# Side-chain swaps in a nanobody against a Uup C-terminal domain protein

The target is an ABC transporter Uup C-terminal domain-containing protein from Bacilli, possibly represented here by a single domain.

Target sequence: MNELQYENNLVLLGQLRDQLQRLEETDYMTAYYKGYSASGATLEEIKAELQMLEAQIHKLEEELDDFEW

Starting nanobody (VHH): QVQLQESGGGLVQAGGSLRLSCKASGIVSSIQMTTWYRQAPGKERELVALILRIGTTVTVDSVKGRFTISRDNVQNTVYLEMNNLKPEDTAVYYCNAELKEGSDSYWGQGTQVTVSS

Here is the predicted structure of the unmutated complex.
Amino acid sequence: MNELQYENNLVLLGQLRDQLQRLEETDYMTAYYKGYSASGATLEEIKAELQMLEAQIHKLEEELDDFEW
Amino acid sequence: QVQLQESGGGLVQAGGSLRLSCKASGIVSSIQMTTWYRQAPGKERELVALILRIGTTVTVDSVKGRFTISRDNVQNTVYLEMNNLKPEDTAVYYCNAELKEGSDSYWGQGTQVTVSS
């Protein structure tokens, strides 16, 4: 991974974290109180998506931490 | 348990468009995330876009506004619509399907996209 790829991956990490935060703050809370989110997702479906995003974030964090200058 | 077949690649002039397809078969109801990657010769594979089961999408900034990921749940097909193609988009494009966290992921064979100037 070169420096340009490293910088692009930092941007991607931010995008993934933003999606995670959005799901936690809106879809999760709506599904928790109403039984489903605005998009029609159940709480269990939202939890599964949060887990997938968390796994992708973790994978990307490990790749970034392994970058050698 | 899941098989993926990419199609829609080819040779196109700069400024042109292609739509890639990733058709899934097998136990498709267990797919939680589908991701398009690309790999140009001599470079590392890079993520292009992903779509999650409930419709959440992420598209990398370098192709944002030009590429769109979408899904047809009736056809079990994930698309990558690529517009305003540039020579730097030349690569083999792969789809990957991931099942629930900590489980298997599956790859297609790849489809070549070549953009001439």

The site is mostly helical. One stretch of the target presents V11, L12, Q15, L16 and Q19; another presents E45, I46, E49, Q51, M52, L53 and Q56, with A41 in a nearby loop. Numbering is sequential along each chain and follows no antibody scheme.

All structures and outcomes here are computed predictions, plausible but untested by experiment. Each candidate is made from and compared with the incumbent, the best design so far, and all swaps are in the binder.

## Candidate 1

L52->R + I54->N + E101->L replaces residues resting on target E49, M52 and L53 (binder L52), A41 and E49 (I54), and Q51 (E101). The combination is expected to hurt greatly. No reliable bound pose emerges, possibly because charged and polar groups replace CDR2 hydrocarbon and are costly to bury.

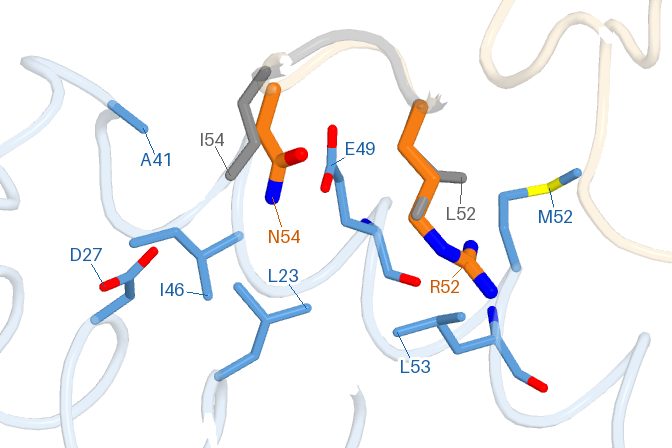
I54->N and L52->R overlaid on the incumbent's pose, with old side chains gray, new ones orange, and target residues, including A41, E49 and M52, blue. These views use one predicted model apiece and draw its polar contacts as dashes; only those that persist from model to model count as bonds in the text.

## Candidate 2

In M33->L + I54->S + V58->S, the outgoing residues meet target M52, the A41/E49 patch and L16, respectively. These swaps are expected to hurt severely, and the binder's placement becomes uncertain. Serine may be too small and polar to replace the lost packing.

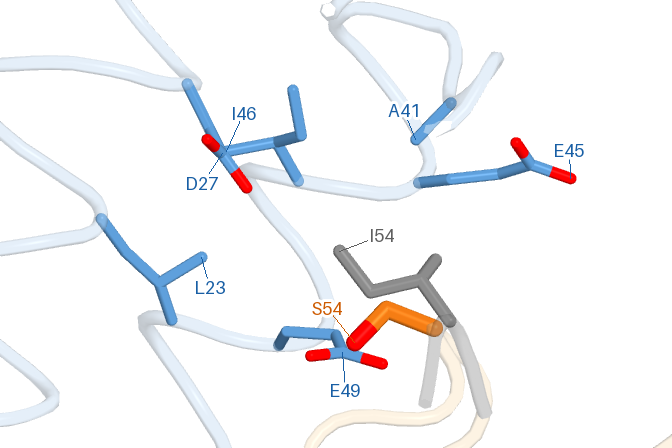
I54->S superimposed on the incumbent's pose, near target A41, I46 and E49.

## Candidate 3

I54->V + V58->L shortens the side chain against target A41 and E49 and lengthens the one against L16. Although conservative, the pair is expected to hurt badly. Shape may matter as well as hydrophobicity, but there is no dependable complex to inspect.

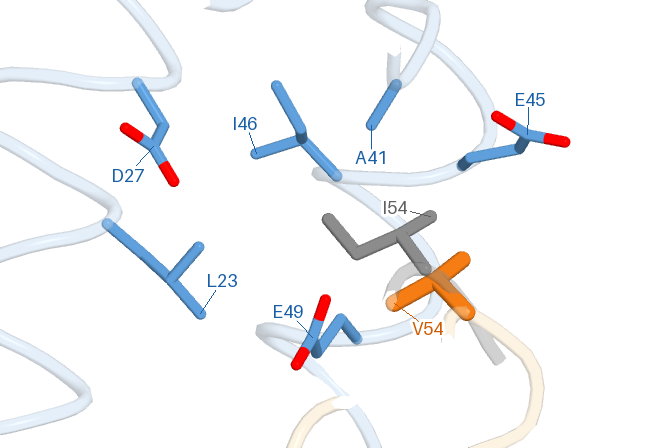
I54->V beside target A41, E45, I46 and E49.

## Candidate 4

I54->S + E101->Y alters the CDR2 contact with target A41 and E49 and the CDR3 contact with Q51. It is expected to hurt a great deal. The pose is unresolved, so lost packing at 54 and added bulk at 101 both remain possible causes.

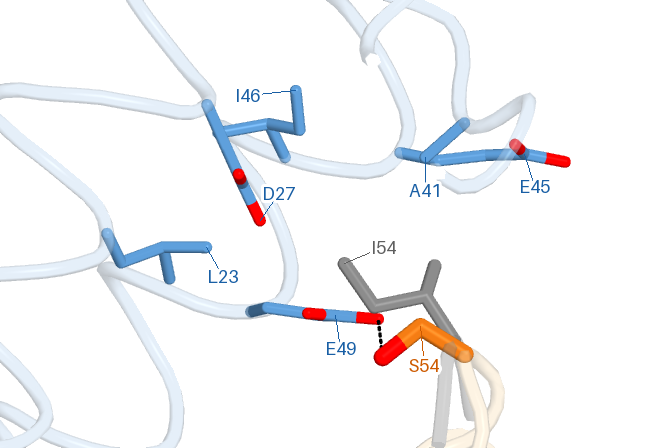
I54->S with target L23, A41, I46 and E49.

## Candidate 5

M33->Q + V58->Q puts amides where CDR1 methionine touches target M52 and CDR2 valine touches target L16. Together they are expected to hurt markedly, leaving no trustworthy pose. Hydrophobic partners probably cannot repay glutamine for the water it sheds.

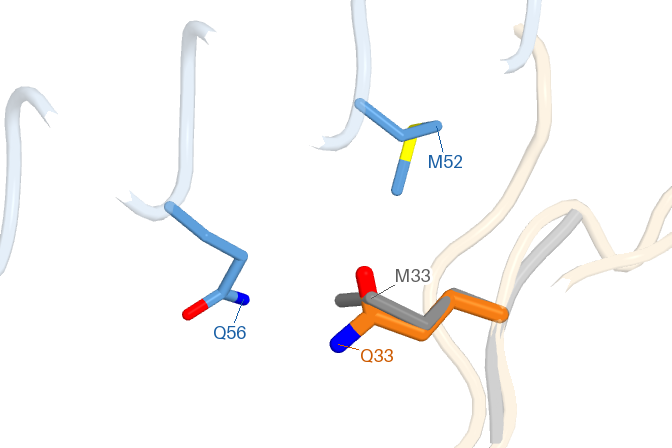
M33->Q laid over the incumbent's pose, beside target M52 and Q56.

## Candidate 6

I54->M + T56->S + E98->I changes residues lying against target A41/E49, Q19 and M52, respectively; binder T56 also hydrogen-bonds to target E49. The set is expected to hurt heavily. With no settled complex, contacts cannot identify the cause.

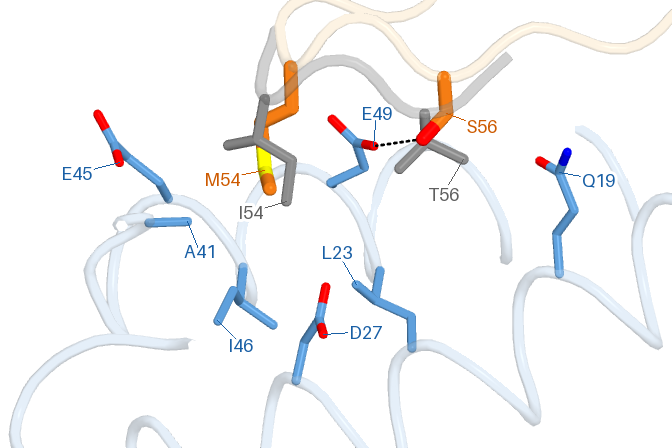
I54->M and T56->S near target Q19, A41 and E49.

## Candidate 7

V28->T + M33->F + I54->T changes a CDR1 residue with no steady partner, along with those touching target M52 and A41/E49. This candidate is expected to hurt greatly and cannot be placed reliably. A rigid ring at 33 or a smaller, polar residue at 54 could be responsible.

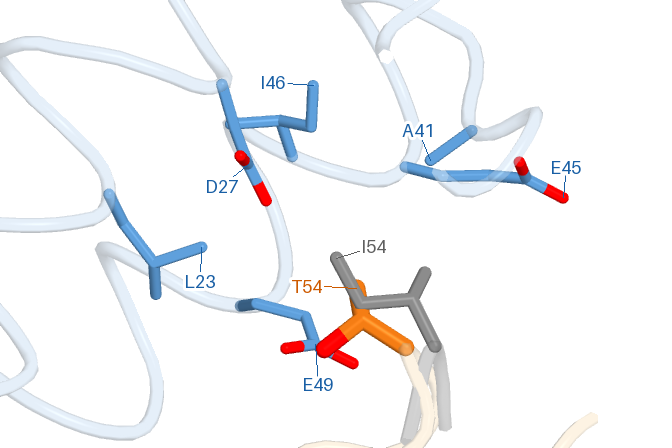
I54->T overlaid on the incumbent's pose, near target A41, I46 and E49.

## Candidate 8

L52->I + I54->L + E101->K exchanges isomers against target E49/M52/L53 and A41/E49, and reverses the charge beside target Q51. The swaps are expected to hurt severely. No clear pose is available to separate the effects of branching and charge.

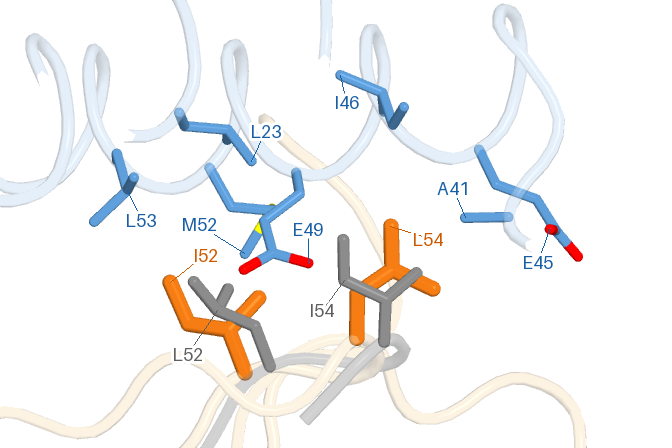
I54->L and L52->I with target A41, E49, M52 and L53.

## Candidate 9

M33->I + L52->Q + K100->W centers on target M52, which binder M33 and L52 press against and K100 only grazes. Remodelling this patch is expected to hurt badly. The bound arrangement is uncertain; losing the hydrophobic leucine, which also meets target E49 and L53, may contribute.

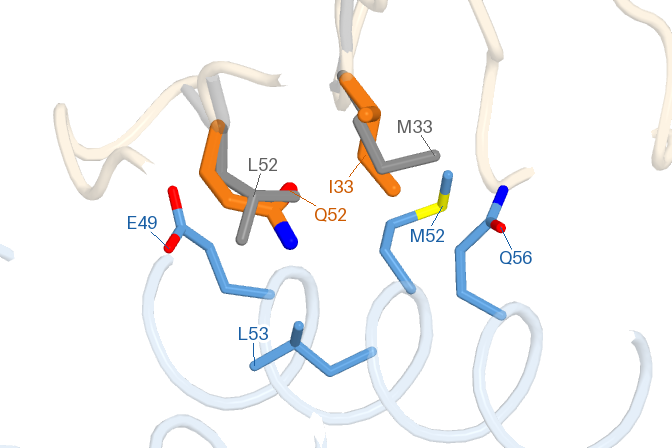
L52->Q and M33->I set on the incumbent's pose, near target E49, M52, L53 and Q56.

## Candidate 10

L52->N + T59->S + E101->T replaces the leucine against target E49, M52 and L53, a threonine whose backbone bonds to target Q15, and the glutamate against target Q51. These changes are expected to hurt greatly, and no firm pose results. Serine retains the backbone groups, so suspicion falls more on the other swaps.

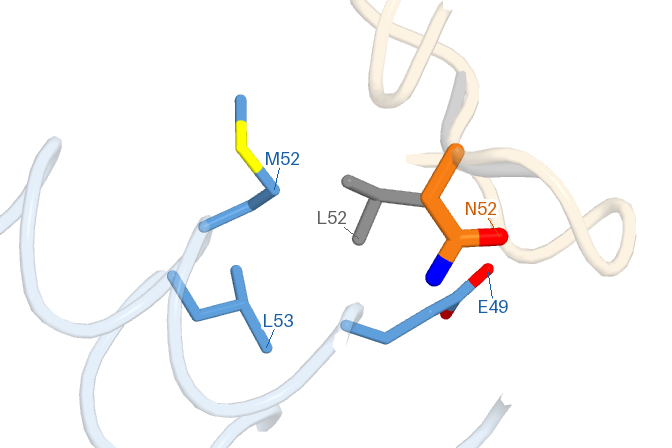
L52->N superimposed on the incumbent's pose, beside target E49, M52 and L53.

## Candidate 11

L50->E + G55->A + L99->V changes residues that only brush target L16, E49 and M52, respectively. The set is nevertheless expected to hurt heavily, with no credible complex. A charge near target L16 or reduced CDR2 flexibility might be the reason.

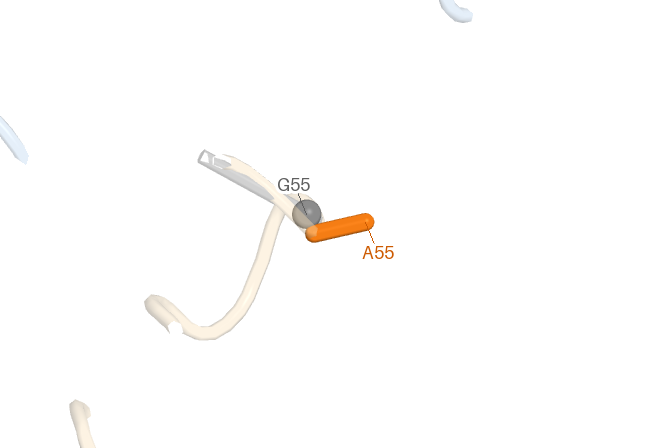
G55->A laid over the incumbent's pose, with no target residue near enough to draw.

## Candidate 12

In L50->Y + T57->V + E98->F, the first two outgoing residues skim target L16 and Q19, while binder E98 rests on target M52. The combination is expected to hurt markedly. The rings may crowd the interface, though the pose is too uncertain to show this.

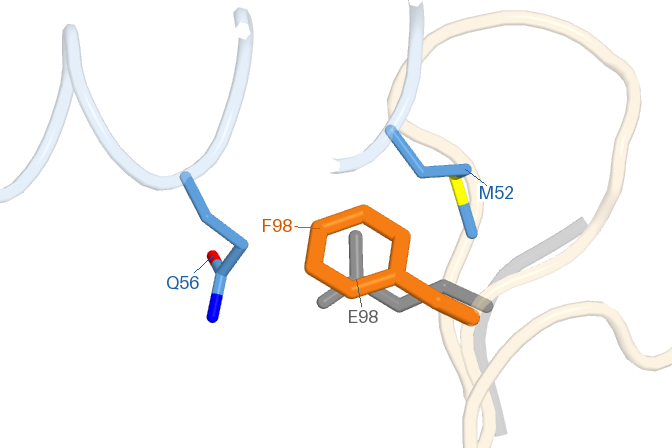
E98->F beside target M52 and Q56.

## Candidate 13

I54->L + E101->A moves a methyl branch in the residue against target A41 and E49 and trims the one against Q51. The pair is expected to help, and both swaps are carried forward in a new incumbent.

Binder L54 keeps the earlier packing and backbone hydrogen bond to target E49, and also reaches E45 and I46. Binder A101 touches target Q51 and M52, while binder R53 loses its backbone bond to E49. Leucine, branching farther from the backbone, may fit this patch better, although neither swap is isolated. Candidate 8 also contains L54, which suggests that its difficulty lies with L52->I, E101->K or both.

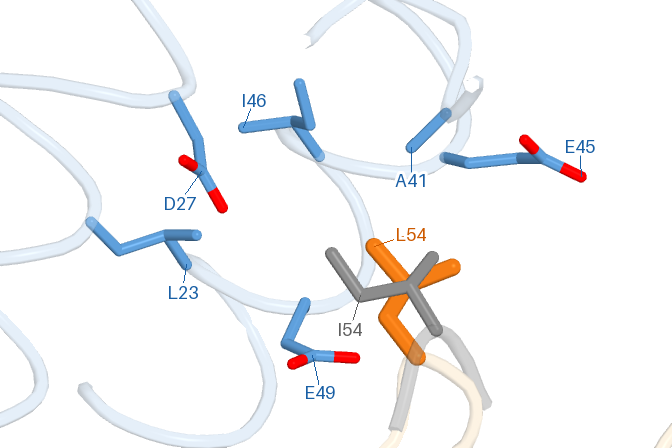
I54->L among target A41, E45, I46 and E49.

## Candidate 14

L54->M + A101->N replaces the leucine against target A41, E45, I46 and E49 and the alanine against Q51 and M52. This is expected to hurt. Binder M54 keeps the same partners, but N101 has no lasting contact. That loss may explain the result, as may the cost of ordering a flexible methionine.

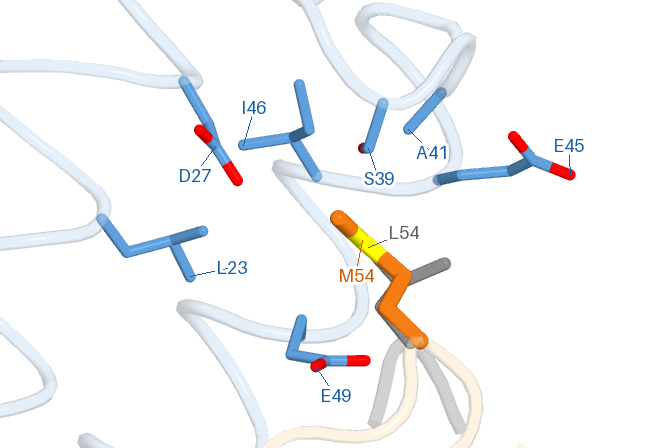
L54->M near target A41, E45, I46 and E49.

## Candidate 15

L54->H + A101->Y puts rings at the positions touching target A41/E45/I46/E49 and Q51/M52. The pair is expected to hurt severely. Binder H54 gains a hydrogen bond to target E45 but loses I46, Y101 finds no steady partner, and V58 gives up a contact it makes with target Q15 in the incumbent. The new bond apparently cannot offset the lost packing.

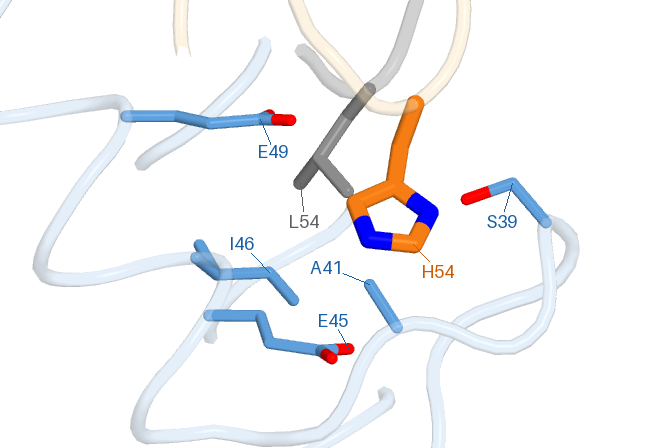
L54->H with target S39, A41, E45, I46 and E49.

## Candidate 16

M33->H + L52->G + E98->N changes residues that all lean on target M52, with the leucine also covering E49 and L53. The swaps are expected to hurt greatly.

Binder G52 scarcely reaches the target, and N98 and A101 disengage. Binder H33 keeps target M52 and hydrogen-bonds to Q56, binder Q32 gains target A48 and a bond to E49, and binder L50 meets target M52. These gains seem insufficient to replace the leucine side chain and the CDR3 contacts.

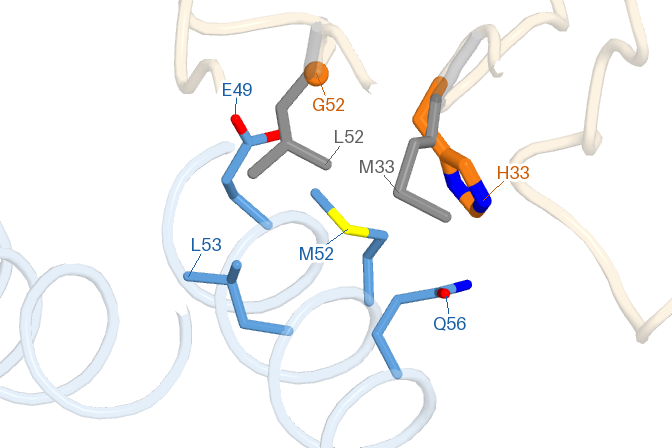
L52->G and M33->H beside target E49, M52, L53 and Q56.

## Candidate 17

In V28->T + T56->I + V58->I, binder V28 has no steady contact, T56 touches target Q19 and hydrogen-bonds to E49, and V58 rests on target Q15 and L16. Together the swaps are expected to help, and all three enter the incumbent.

Binder I56 keeps target Q19 but forfeits the hydrogen bond, while binder R53 regains its backbone bond to E49. Binder I58 adds target Q19, and T28 stays off the interface. Fuller hydrophobic packing along this helix is a plausible reason, though the individual contributions are unknown.

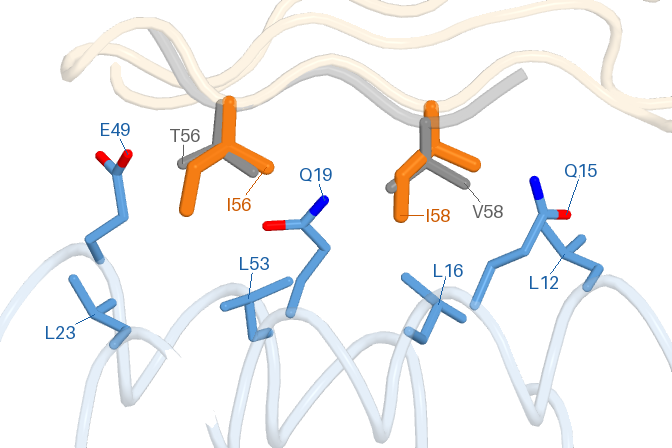
V58->I and T56->I near target Q15, L16, Q19 and E49.

## Final design

Candidate 17 is the best overall. Its accumulated swaps, V28->T + I54->L + T56->I + V58->I + E101->A, are expected to help greatly relative to the start, and its interface is predicted with confidence.

Final sequence: QVQLQESGGGLVQAGGSLRLSCKASGITSSIQMTTWYRQAPGKERELVALILRLGITITVDSVKGRFTISRDNVQNTVYLEMNNLKPEDTAVYYCNAELKAGSDSYWGQGTQVTVSS

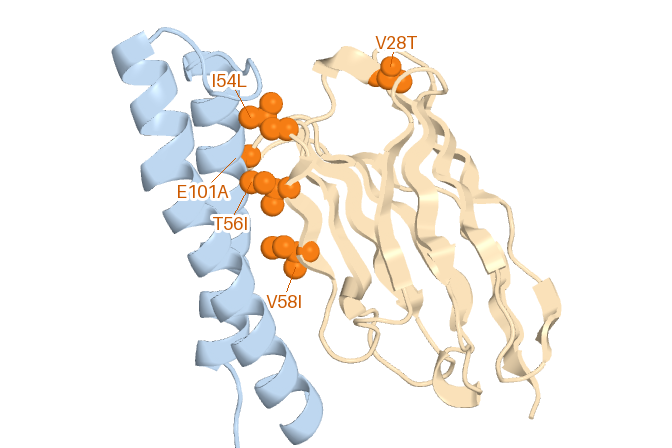
The final complex, with the target pale blue, the binder pale orange and side chains that differ from the start as orange spheres.

## What the target wants from a binder

The predictions favor an aliphatic CDR2: leucine at 52 against target E49, M52 and L53, leucine at 54 against A41, E45, I46 and E49, and isoleucines at 56 and 58 along the helix bearing Q15, L16 and Q19. Even charged and polar target residues offer packing surface through their methylene groups. The binder backbone supplies hydrogen bonds, from R53 and L54 to target E49 and from T59 to target Q15.

Around this core, binder Q32, M33 and E98 surround target M52, with E98 also bonding to target Q56, and a small alanine at 101 rests on target Q51. Framework L47 and V60 cover target L12, and framework D61 meets target V11.

The predictions disfavor combinations that replace binder L52, M33 or E98, put polar residues at 54 or 58, or add bulk at 101. Because every candidate contains several swaps, these preferences are inferences. Overall, they favor well-fitted hydrophobic packing over hydrogen bonds gained at its expense.